# Shaping a minibinder against a Gp37 family protein

The binder covers a largely hydrophobic surface of a Gp37 family protein from Paracoccaceae, where a helical stretch lies beside several strands and their adjoining loops.

Target sequence: MIEAVVQRLDARVPQLRGRVKGAADFARLMASNTFRDAQGGAYVLPMSLRGGAPQAATGAFVQPLDETLTVVLVRPSVDPRGPREPGELSQLIESVMEALAGFRPPHVPGPLRVTQGRMLNVGAGVLVYQLDFAVTRHLRISPT

Starting binder, 66 residues: SSDPKYVYLRFRGHELRVPKEAFKDPDKSLKDVFNTLRRDYGDKFSDEELAIAVLKAINIYRRENA

In silico complex, binder last:
């Protein structure tokens, strides 16, 4: 699922092309501790998996699963080369939501839905925005 | 309810704690929280897992101190 979301964003959001990464890259960004080298990008992170109550089923075990992920958008707020376009972050957020809301990854029967968006306060000169998505799928196990 | 000194986070079956001091400088809170978690729990969790835990901890801090 994570790889499919990365590929979807890279293909559908021109502002992010070549700059969509995963949890390892996000951890490296945090360990490197240098926001001047961050040119802006997106980081797709798996956040949680929660099981619901199993359903009574004839012949099979069926359990709903809620899987959540987040897209962390990182952008410098100051551009030393010139002014950024007005509303650039808002346009990026909307583009990400349009790319992912309703998207059905290859092995996931339900579509992604937006659950929350929040600006994170991470310091002067850098904007970090967190977009959360969820999908419901079902675990089905044949009786033995 | 909130603790005056720590943020508490349930993560992967463990209860993690981060001193609220790590969140006090918003310019560096992502880094300070990550470094704190890596120092205290780096032998139990990968850097990738701790990066996820940072985001969860910041969200809890903001709810408790908004």
């Amino acid at each position: 699922m994570i790889e499919a979301v990365v590929q979807r964003l890279d293909a559908r959001v021109p502002q992010l092309r070549g700059r969509v990464k995963g949890a390892a890259d996000f951890a490296r960004l945090m360990a490197s501790n240098t926001f001047r080298d961050a040119q802006g990008g997106a980081y797709v992170l798996p956040m949680s998996l929660r099981g619901g109550a199993p359903q009574a089923a004839t012949g099979a075990f069926v359990q709903p699963l809620d899987e959540t992920l987040t897209v962390v958008l990182v952008r410098p707020s100051v551009d030393p080369r010139g002014p950024r376009e007005p509303g650039e972050l808002s346009q990026l957020i909307e583009s990400v939501m349009e790319a992912l809301a309703g998207f059905r990854p290859p092995h996931v029967p339900g579509p992604l839905r937006v659950t929350q968006g929040r600006m994170l306060n991470v310091g002067a000169g850098v904007l970090v925005y967190q977009l959360d998505f969820a999908v419901t799928r079902h675990l089905r196990i044949s009786p033995t | 309810s909130s603790d005056p000194k720590y943020v508490y986070l349930r993560f992967r079956g463990h209860e993690l704690r981060v001193p609220k001091e790590a969140f006090k400088d918003p310019d560096k809170s992502l880094k300070d929280v990550f470094n704190t978690l890596r120092r205290d729990y780096g032998d139990k969790f990968s850097d990738e897992e701790l990066a996820i835990a940072v985001l969860k901890a910041i969200n809890i801090y903001r709810r408790e101190n908004a």

All structures and outcomes here come from computational assessment of the interface, not from experiment. Each variant is made from, and compared with, the incumbent, the best design so far. Mutations are always in the binder, and target residues are identified as such.

## The faces of helices 2 and 3

Q: What happens with methionine in place of Glu48 and valine in place of Ile52, both in helix 3?

A: The modelled interface deteriorates. Met48 still rests against target Ala23 and Ala24, but the shorter Val52 loses target Pro46, keeping only Met47. Either the reduced packing or the missing charge could be responsible.

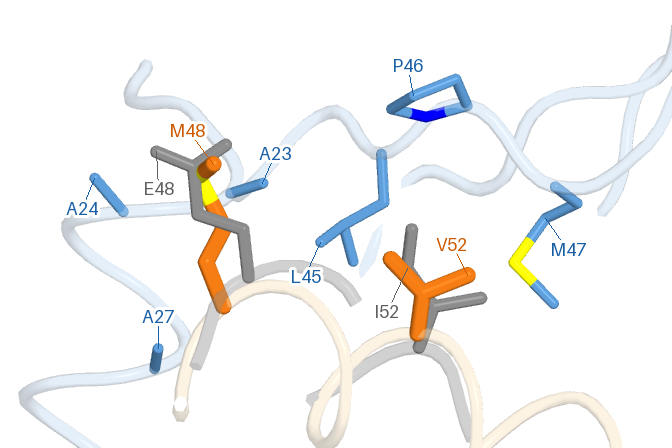
Met48 and Val52 near target Ala23, Ala24, Pro46 and Met47, with old side chains gray, new ones orange and target residues blue. Each close-up shows one of several predicted models, with close polar atoms joined by dashes; the text counts only contacts that most of the models share.

Q: What about methionine in place of Phe34 in helix 2, with isoleucine in place of Arg62 in helix 3?

A: The prediction is essentially unchanged, and the incumbent stays. Met34 keeps target Met30 but loses Ala31. Ile62 gives up a hydrogen bond to the backbone of target Met119 and only grazes that strand, suggesting the bond is dispensable.

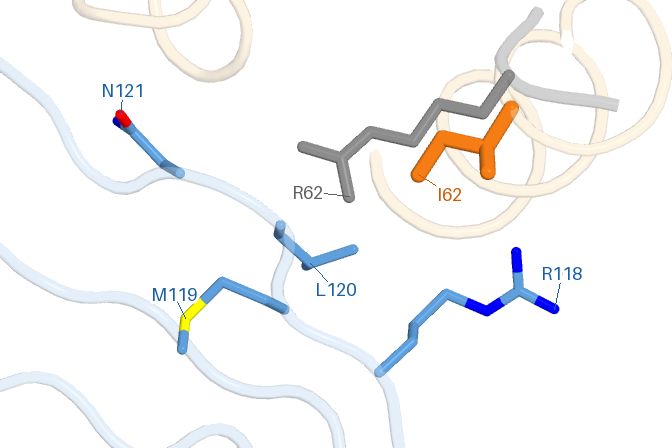
Isoleucine in place of Arg62, beside target Arg118, Met119 and Leu120.

Q: How does lysine in place of Glu48 fare alongside tryptophan in place of Leu55?

A: This variant underperforms badly in silico, and cannot be placed reliably on the target. Leu55 nestles against target Phe26 and Met47 in the incumbent, where tryptophan may be too bulky, though the charge reversal at 48 could also matter.

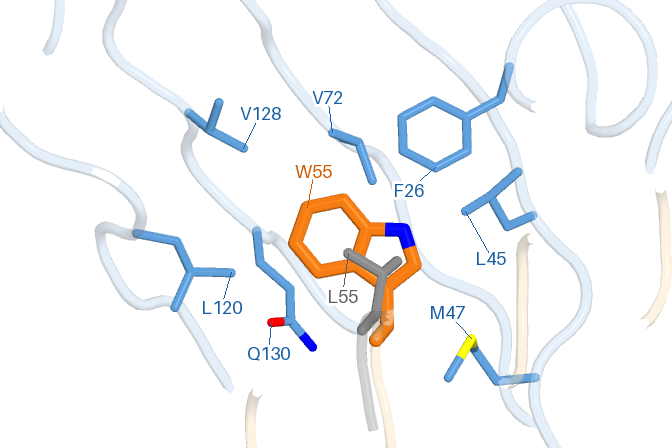
Tryptophan in place of Leu55, among target Phe26, Leu45, Met47 and Val72.

Q: And glutamate in place of Lys28, in the loop before helix 2, with asparagine in place of Glu48?

A: The pair is predicted to weaken binding. Position 28 has no stable contact either way, and Asn48 keeps both target alanines. Elsewhere, binder Leu30 loses target Met30 and binder Ala51 loses target Phe26, hinting at a shifted fit.

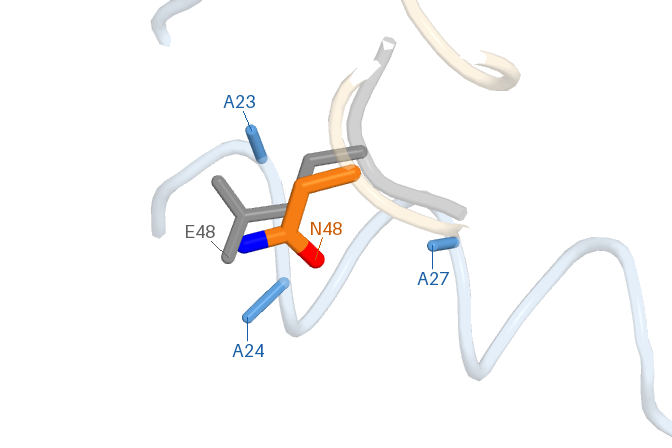
Asparagine in place of Glu48, beside target Ala23, Ala24 and Ala27.

Q: What follows from asparagine in place of Ser29 and lysine in place of Phe34, both in helix 2?

A: The variant comes out behind in the prediction. Asn29, like serine, only brushes target Asn121. Lys34 hydrogen-bonds to target Asn33 and the Met30 backbone but loses Ala31. Despite further new bonds from the binder's loop, polar contacts seem a poor exchange for hydrophobic cover here.

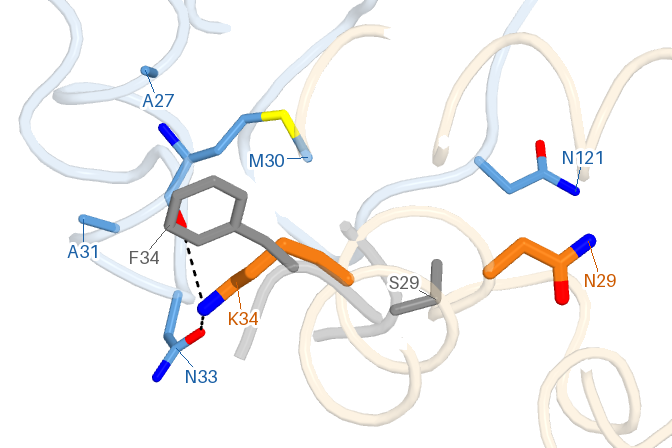
Lys34 and Asn29 with target Met30, Ala31, Asn33 and Asn121.

Q: What do isoleucine in place of the loop's Asp27 and phenylalanine in place of Glu48 do?

A: The modelled interface deteriorates sharply. Ile27 lies against target Gly123 and Ala124, without aspartate's hydrogen bond to the Ala124 backbone. Phe48 keeps the same neighbours as glutamate, while binder Arg62 loses its hold on the target strand. Neither mutation can be singled out.

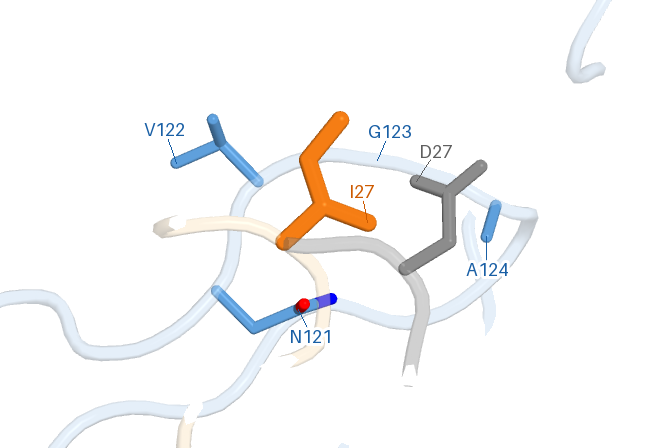
Isoleucine in place of Asp27, beside target Gly123 and Ala124.

Q: How does helix 3 take phenylalanine in place of Ala51 and tyrosine in place of Asn59?

A: The variant falls far behind in the prediction, with no dependable binding arrangement. In the incumbent, Ala51 sits against target Phe26 and Ala27, and Asn59 skims target Arg118, Leu120 and Gln130. One or both rings may crowd the interface.

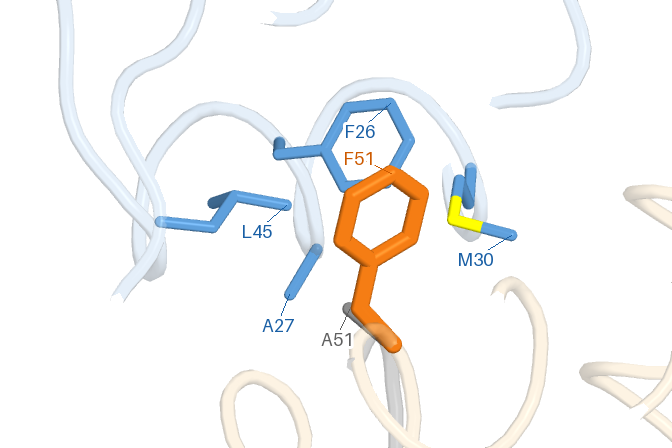
Phenylalanine in place of Ala51, overlaid on the earlier design's pose near target Phe26, Ala27 and Met30.

Q: What about phenylalanine in place of Leu30 in helix 2, with leucine in place of Glu48?

A: These mutations are predicted to weaken binding greatly, and the docking again becomes uncertain. Leu30 fits against target Met30 and Val128 in the incumbent, a space that may not suit a ring. The acid at 48 is also gone.

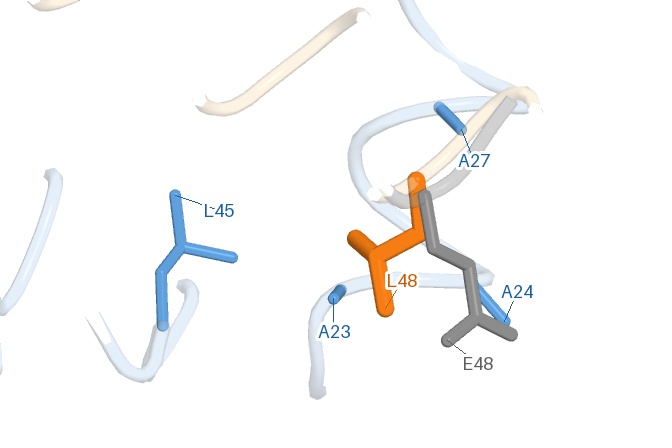
Leucine in place of Glu48, overlaid on the earlier design's pose near target Ala23 and Ala24.

Q: What comes of isoleucine in place of Ala51 and glutamate in place of Arg62?

A: The variant draws level in silico and is not adopted. Ile51 additionally reaches target Ala23, Met30 and Leu45. Glu62 trades arginine's contacts for a salt bridge with target Arg118, to which binder Asn59 now hydrogen-bonds. Binder Leu55 loses target Phe26, perhaps offsetting these gains.

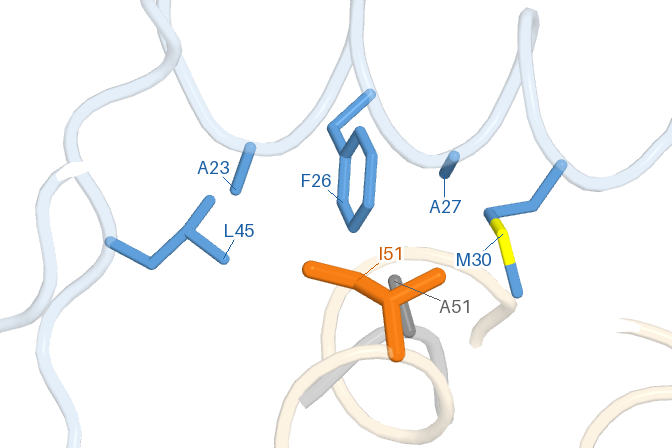
Isoleucine in place of Ala51, among target Ala23, Phe26, Ala27, Met30 and Leu45.

## Around helix 2 and its preceding loop

Q: What happens with glycine in place of Asp27 and serine in place of Lys31?

A: The modelled interface improves greatly, and this variant becomes the incumbent. Gly27 gives up aspartate's hydrogen bond and only skirts the target. Where lysine leaned on target Phe35, Ser31 hydrogen-bonds to target Asn33 and the Met30 backbone. Binder Phe34 gains target Ala27 and binder Asn59 bonds to target Arg118, although binder Ala51 loses target Phe26. The smaller residues may let helix 2 settle closer, but their contributions cannot be separated.

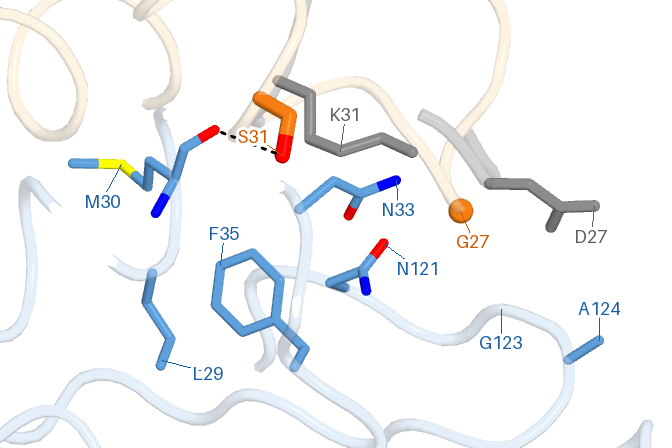
Ser31 and Gly27 with target Met30, Asn33, Phe35 and Gly123.

Q: How do tyrosine in place of Leu30 and leucine in place of Phe34 compare?

A: They underperform by a wide margin in silico. Tyr30 picks up target Phe26 and Leu120 but loses Val128, and Leu34 loses target Ala27. Binder Ser31 no longer bonds to target Asn33, so the altered shapes may unseat the helix.

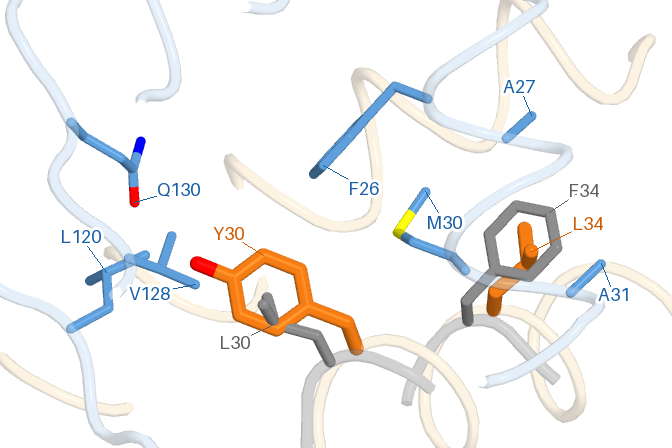
Tyr30 and Leu34 among target Phe26, Ala27, Met30, Ala31 and Val128.

Q: What about arginine in place of Lys28 and histidine in place of Glu48?

A: The variant comes out behind in the prediction. Arg28 retains lysine's charge and its faint contact with target Asn33. His48 keeps target Ala23 but loses Ala24 and the negative charge, making it the likelier cause.

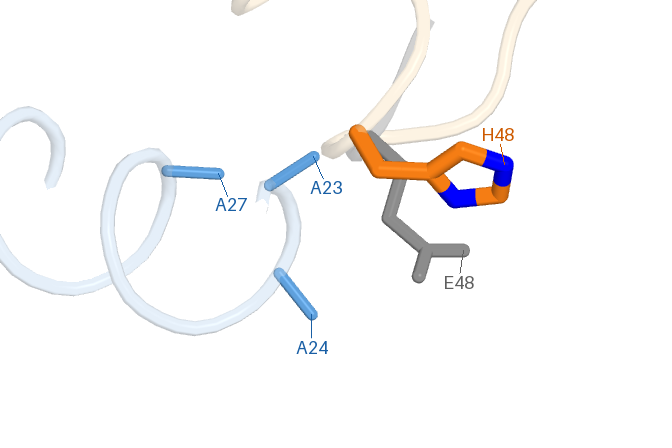
Histidine in place of Glu48, beside target Ala23 and Ala24.

Q: And glutamine in place of Leu30 with methionine in place of Arg62?

A: Binding is predicted to weaken. Gln30 keeps target Met30 and Phe35 but exchanges Val128 for Asn121. Met62 replaces a backbone hydrogen bond with packing against target Arg118 and Leu120, and binder Asn59 bonds to target Gln130. Putting a polar amide among hydrophobic neighbours at 30 probably costs more than is gained.

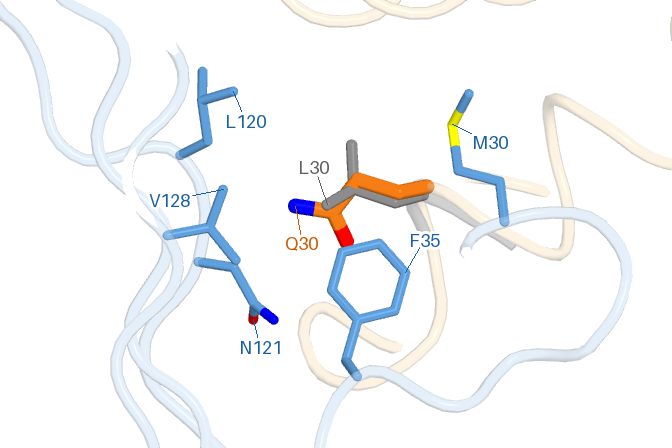
Glutamine in place of Leu30, among target Met30, Phe35, Asn121 and Val128.

## Along helix 3 and its neighbours

Q: What is the effect of leucine in place of Arg62 and aspartate in place of Arg63?

A: The variant outperforms the incumbent in silico and replaces it. Leu62 drops the bond to target Met119 and lies along target Arg118. Position 63, previously without a stable partner, forms a salt bridge with that same arginine. Binder Leu55 gains target Leu45, while binder Asn59 loses its packing against Arg118 but bonds to target Gln130. Replacing two positive charges with a hydrophobe and an acid plausibly suits this positive site.

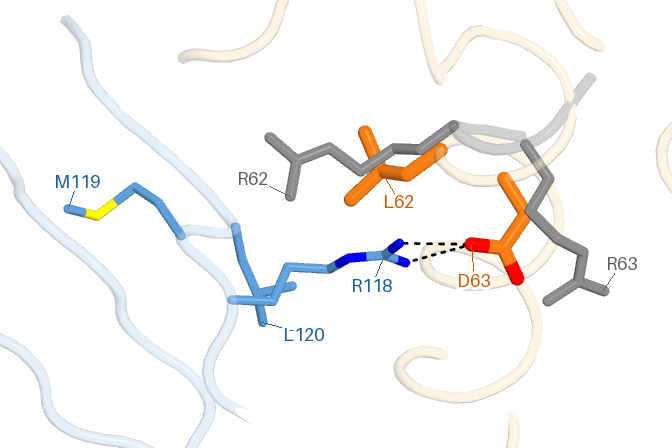
Leu62 and Asp63 beside target Arg118, Met119 and Leu120.

Q: How does arginine in place of Lys28 fare with aspartate in place of Glu48?

A: The modelled interface holds steady, and the incumbent stays. Arg28 just grazes target Asn33, while Asp48 keeps target Ala23 and Ala24. Since Arg28 also accompanied His48, the contrast suggests that an acid matters at 48, although no salt bridge explains why.

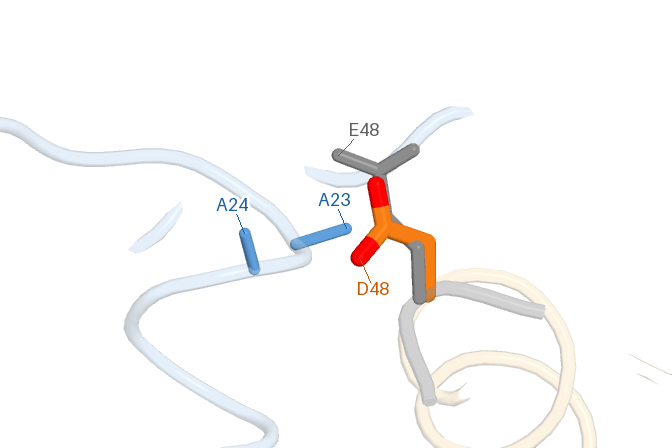
Aspartate in place of Glu48, beside target Ala23 and Ala24.

Q: What about glutamate in place of Phe34 and valine in place of Ile52?

A: The modelled interface deteriorates. Glu34 loses target Ala27 and Ala31, keeping only Met30, and Val52 again misses target Pro46. Binder Ser31 also loses its bond to the target backbone. Both mutations reduce hydrophobic cover, so either could contribute.

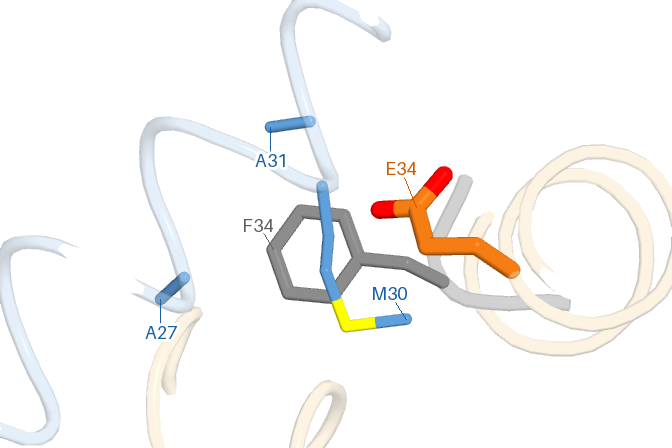
Glutamate in place of Phe34, near target Ala27, Met30 and Ala31.

Q: What do serine in place of Arg38, in helix 2, and glutamate in place of Leu55 do?

A: The variant comes out far behind in the prediction. Ser38 loses only a glancing contact with target Ala31. Glu55 hydrogen-bonds to target Gln130 but abandons Phe26, Met47 and Val72 and approaches the like-charged target Asp132. Binder Ile52 and Lys56 also release target Met47. A charge in this hydrophobic pocket is the probable cause.

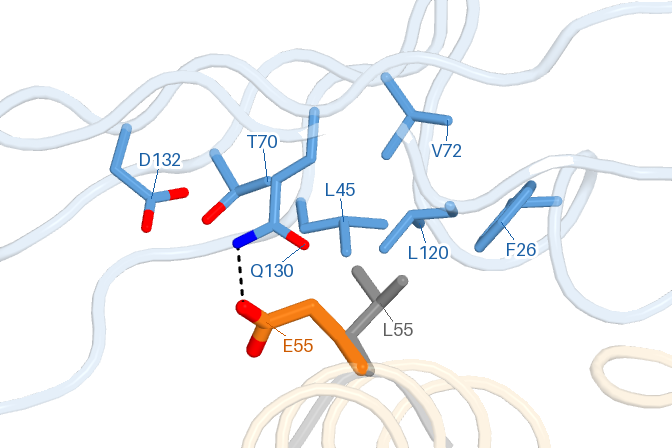
Glutamate in place of Leu55, among target Phe26, Leu45, Val72, Gln130 and Asp132.

Q: What happens with aspartate in place of Glu48 and methionine in place of Ile58?

A: Predicted binding is about the same, so neither mutation is kept. Asp48 again preserves both alanine contacts. Met58, like isoleucine, only skims target Leu120, which binder Leu62 now also reaches.

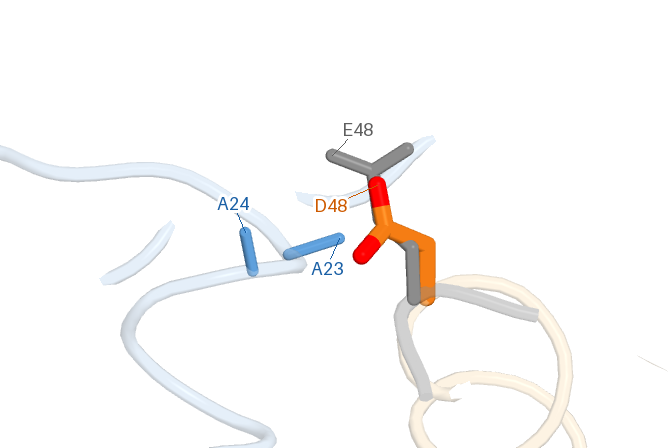
Aspartate in place of Glu48, with target Ala23 and Ala24.

## What this surface wants from a binder

The best design carries Gly27, Ser31, Leu62 and Asp63. It far outperforms the start in silico, and its interface is predicted with confidence.

Final binder: SSDPKYVYLRFRGHELRVPKEAFKDPGKSLSDVFNTLRRDYGDKFSDEELAIAVLKAINIYLDENA

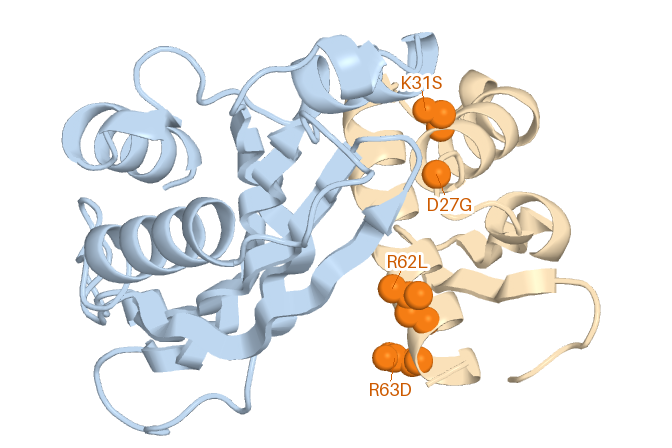
The whole final complex, with the target pale blue, the binder pale orange and side chains that differ from the start as orange spheres.

The predictions favor a closely fitted hydrophobic centre. Binder Leu30, Phe34 and Val54 surround target Met30, while binder Leu55 fills the pocket formed by target Phe26, Leu45, Met47 and Val72. Binder Ile52 covers target Pro46 and Met47, and binder Lys56 bonds to the Met47 backbone. Methionine at 34 and isoleucine at 51 appear tolerated.

At the edges, they favor small residues: binder Gly27, whose backbone bonds to target Asn121, and binder Ser31, bonding to target Asn33 and the Met30 backbone. Binder position 48 seems to need an acid. Target Arg118 is best met by hydrogen bonding from binder Asn59, packing from Leu62 and a salt bridge from Asp63.

Because mutations come in pairs, the cautions are inferences. The predictions argue against aromatic rings at binder positions 30, 51 and 55, a polar side chain at 30, charges at 34 or 55, shortening Ile52 and removing the negative charge at 48.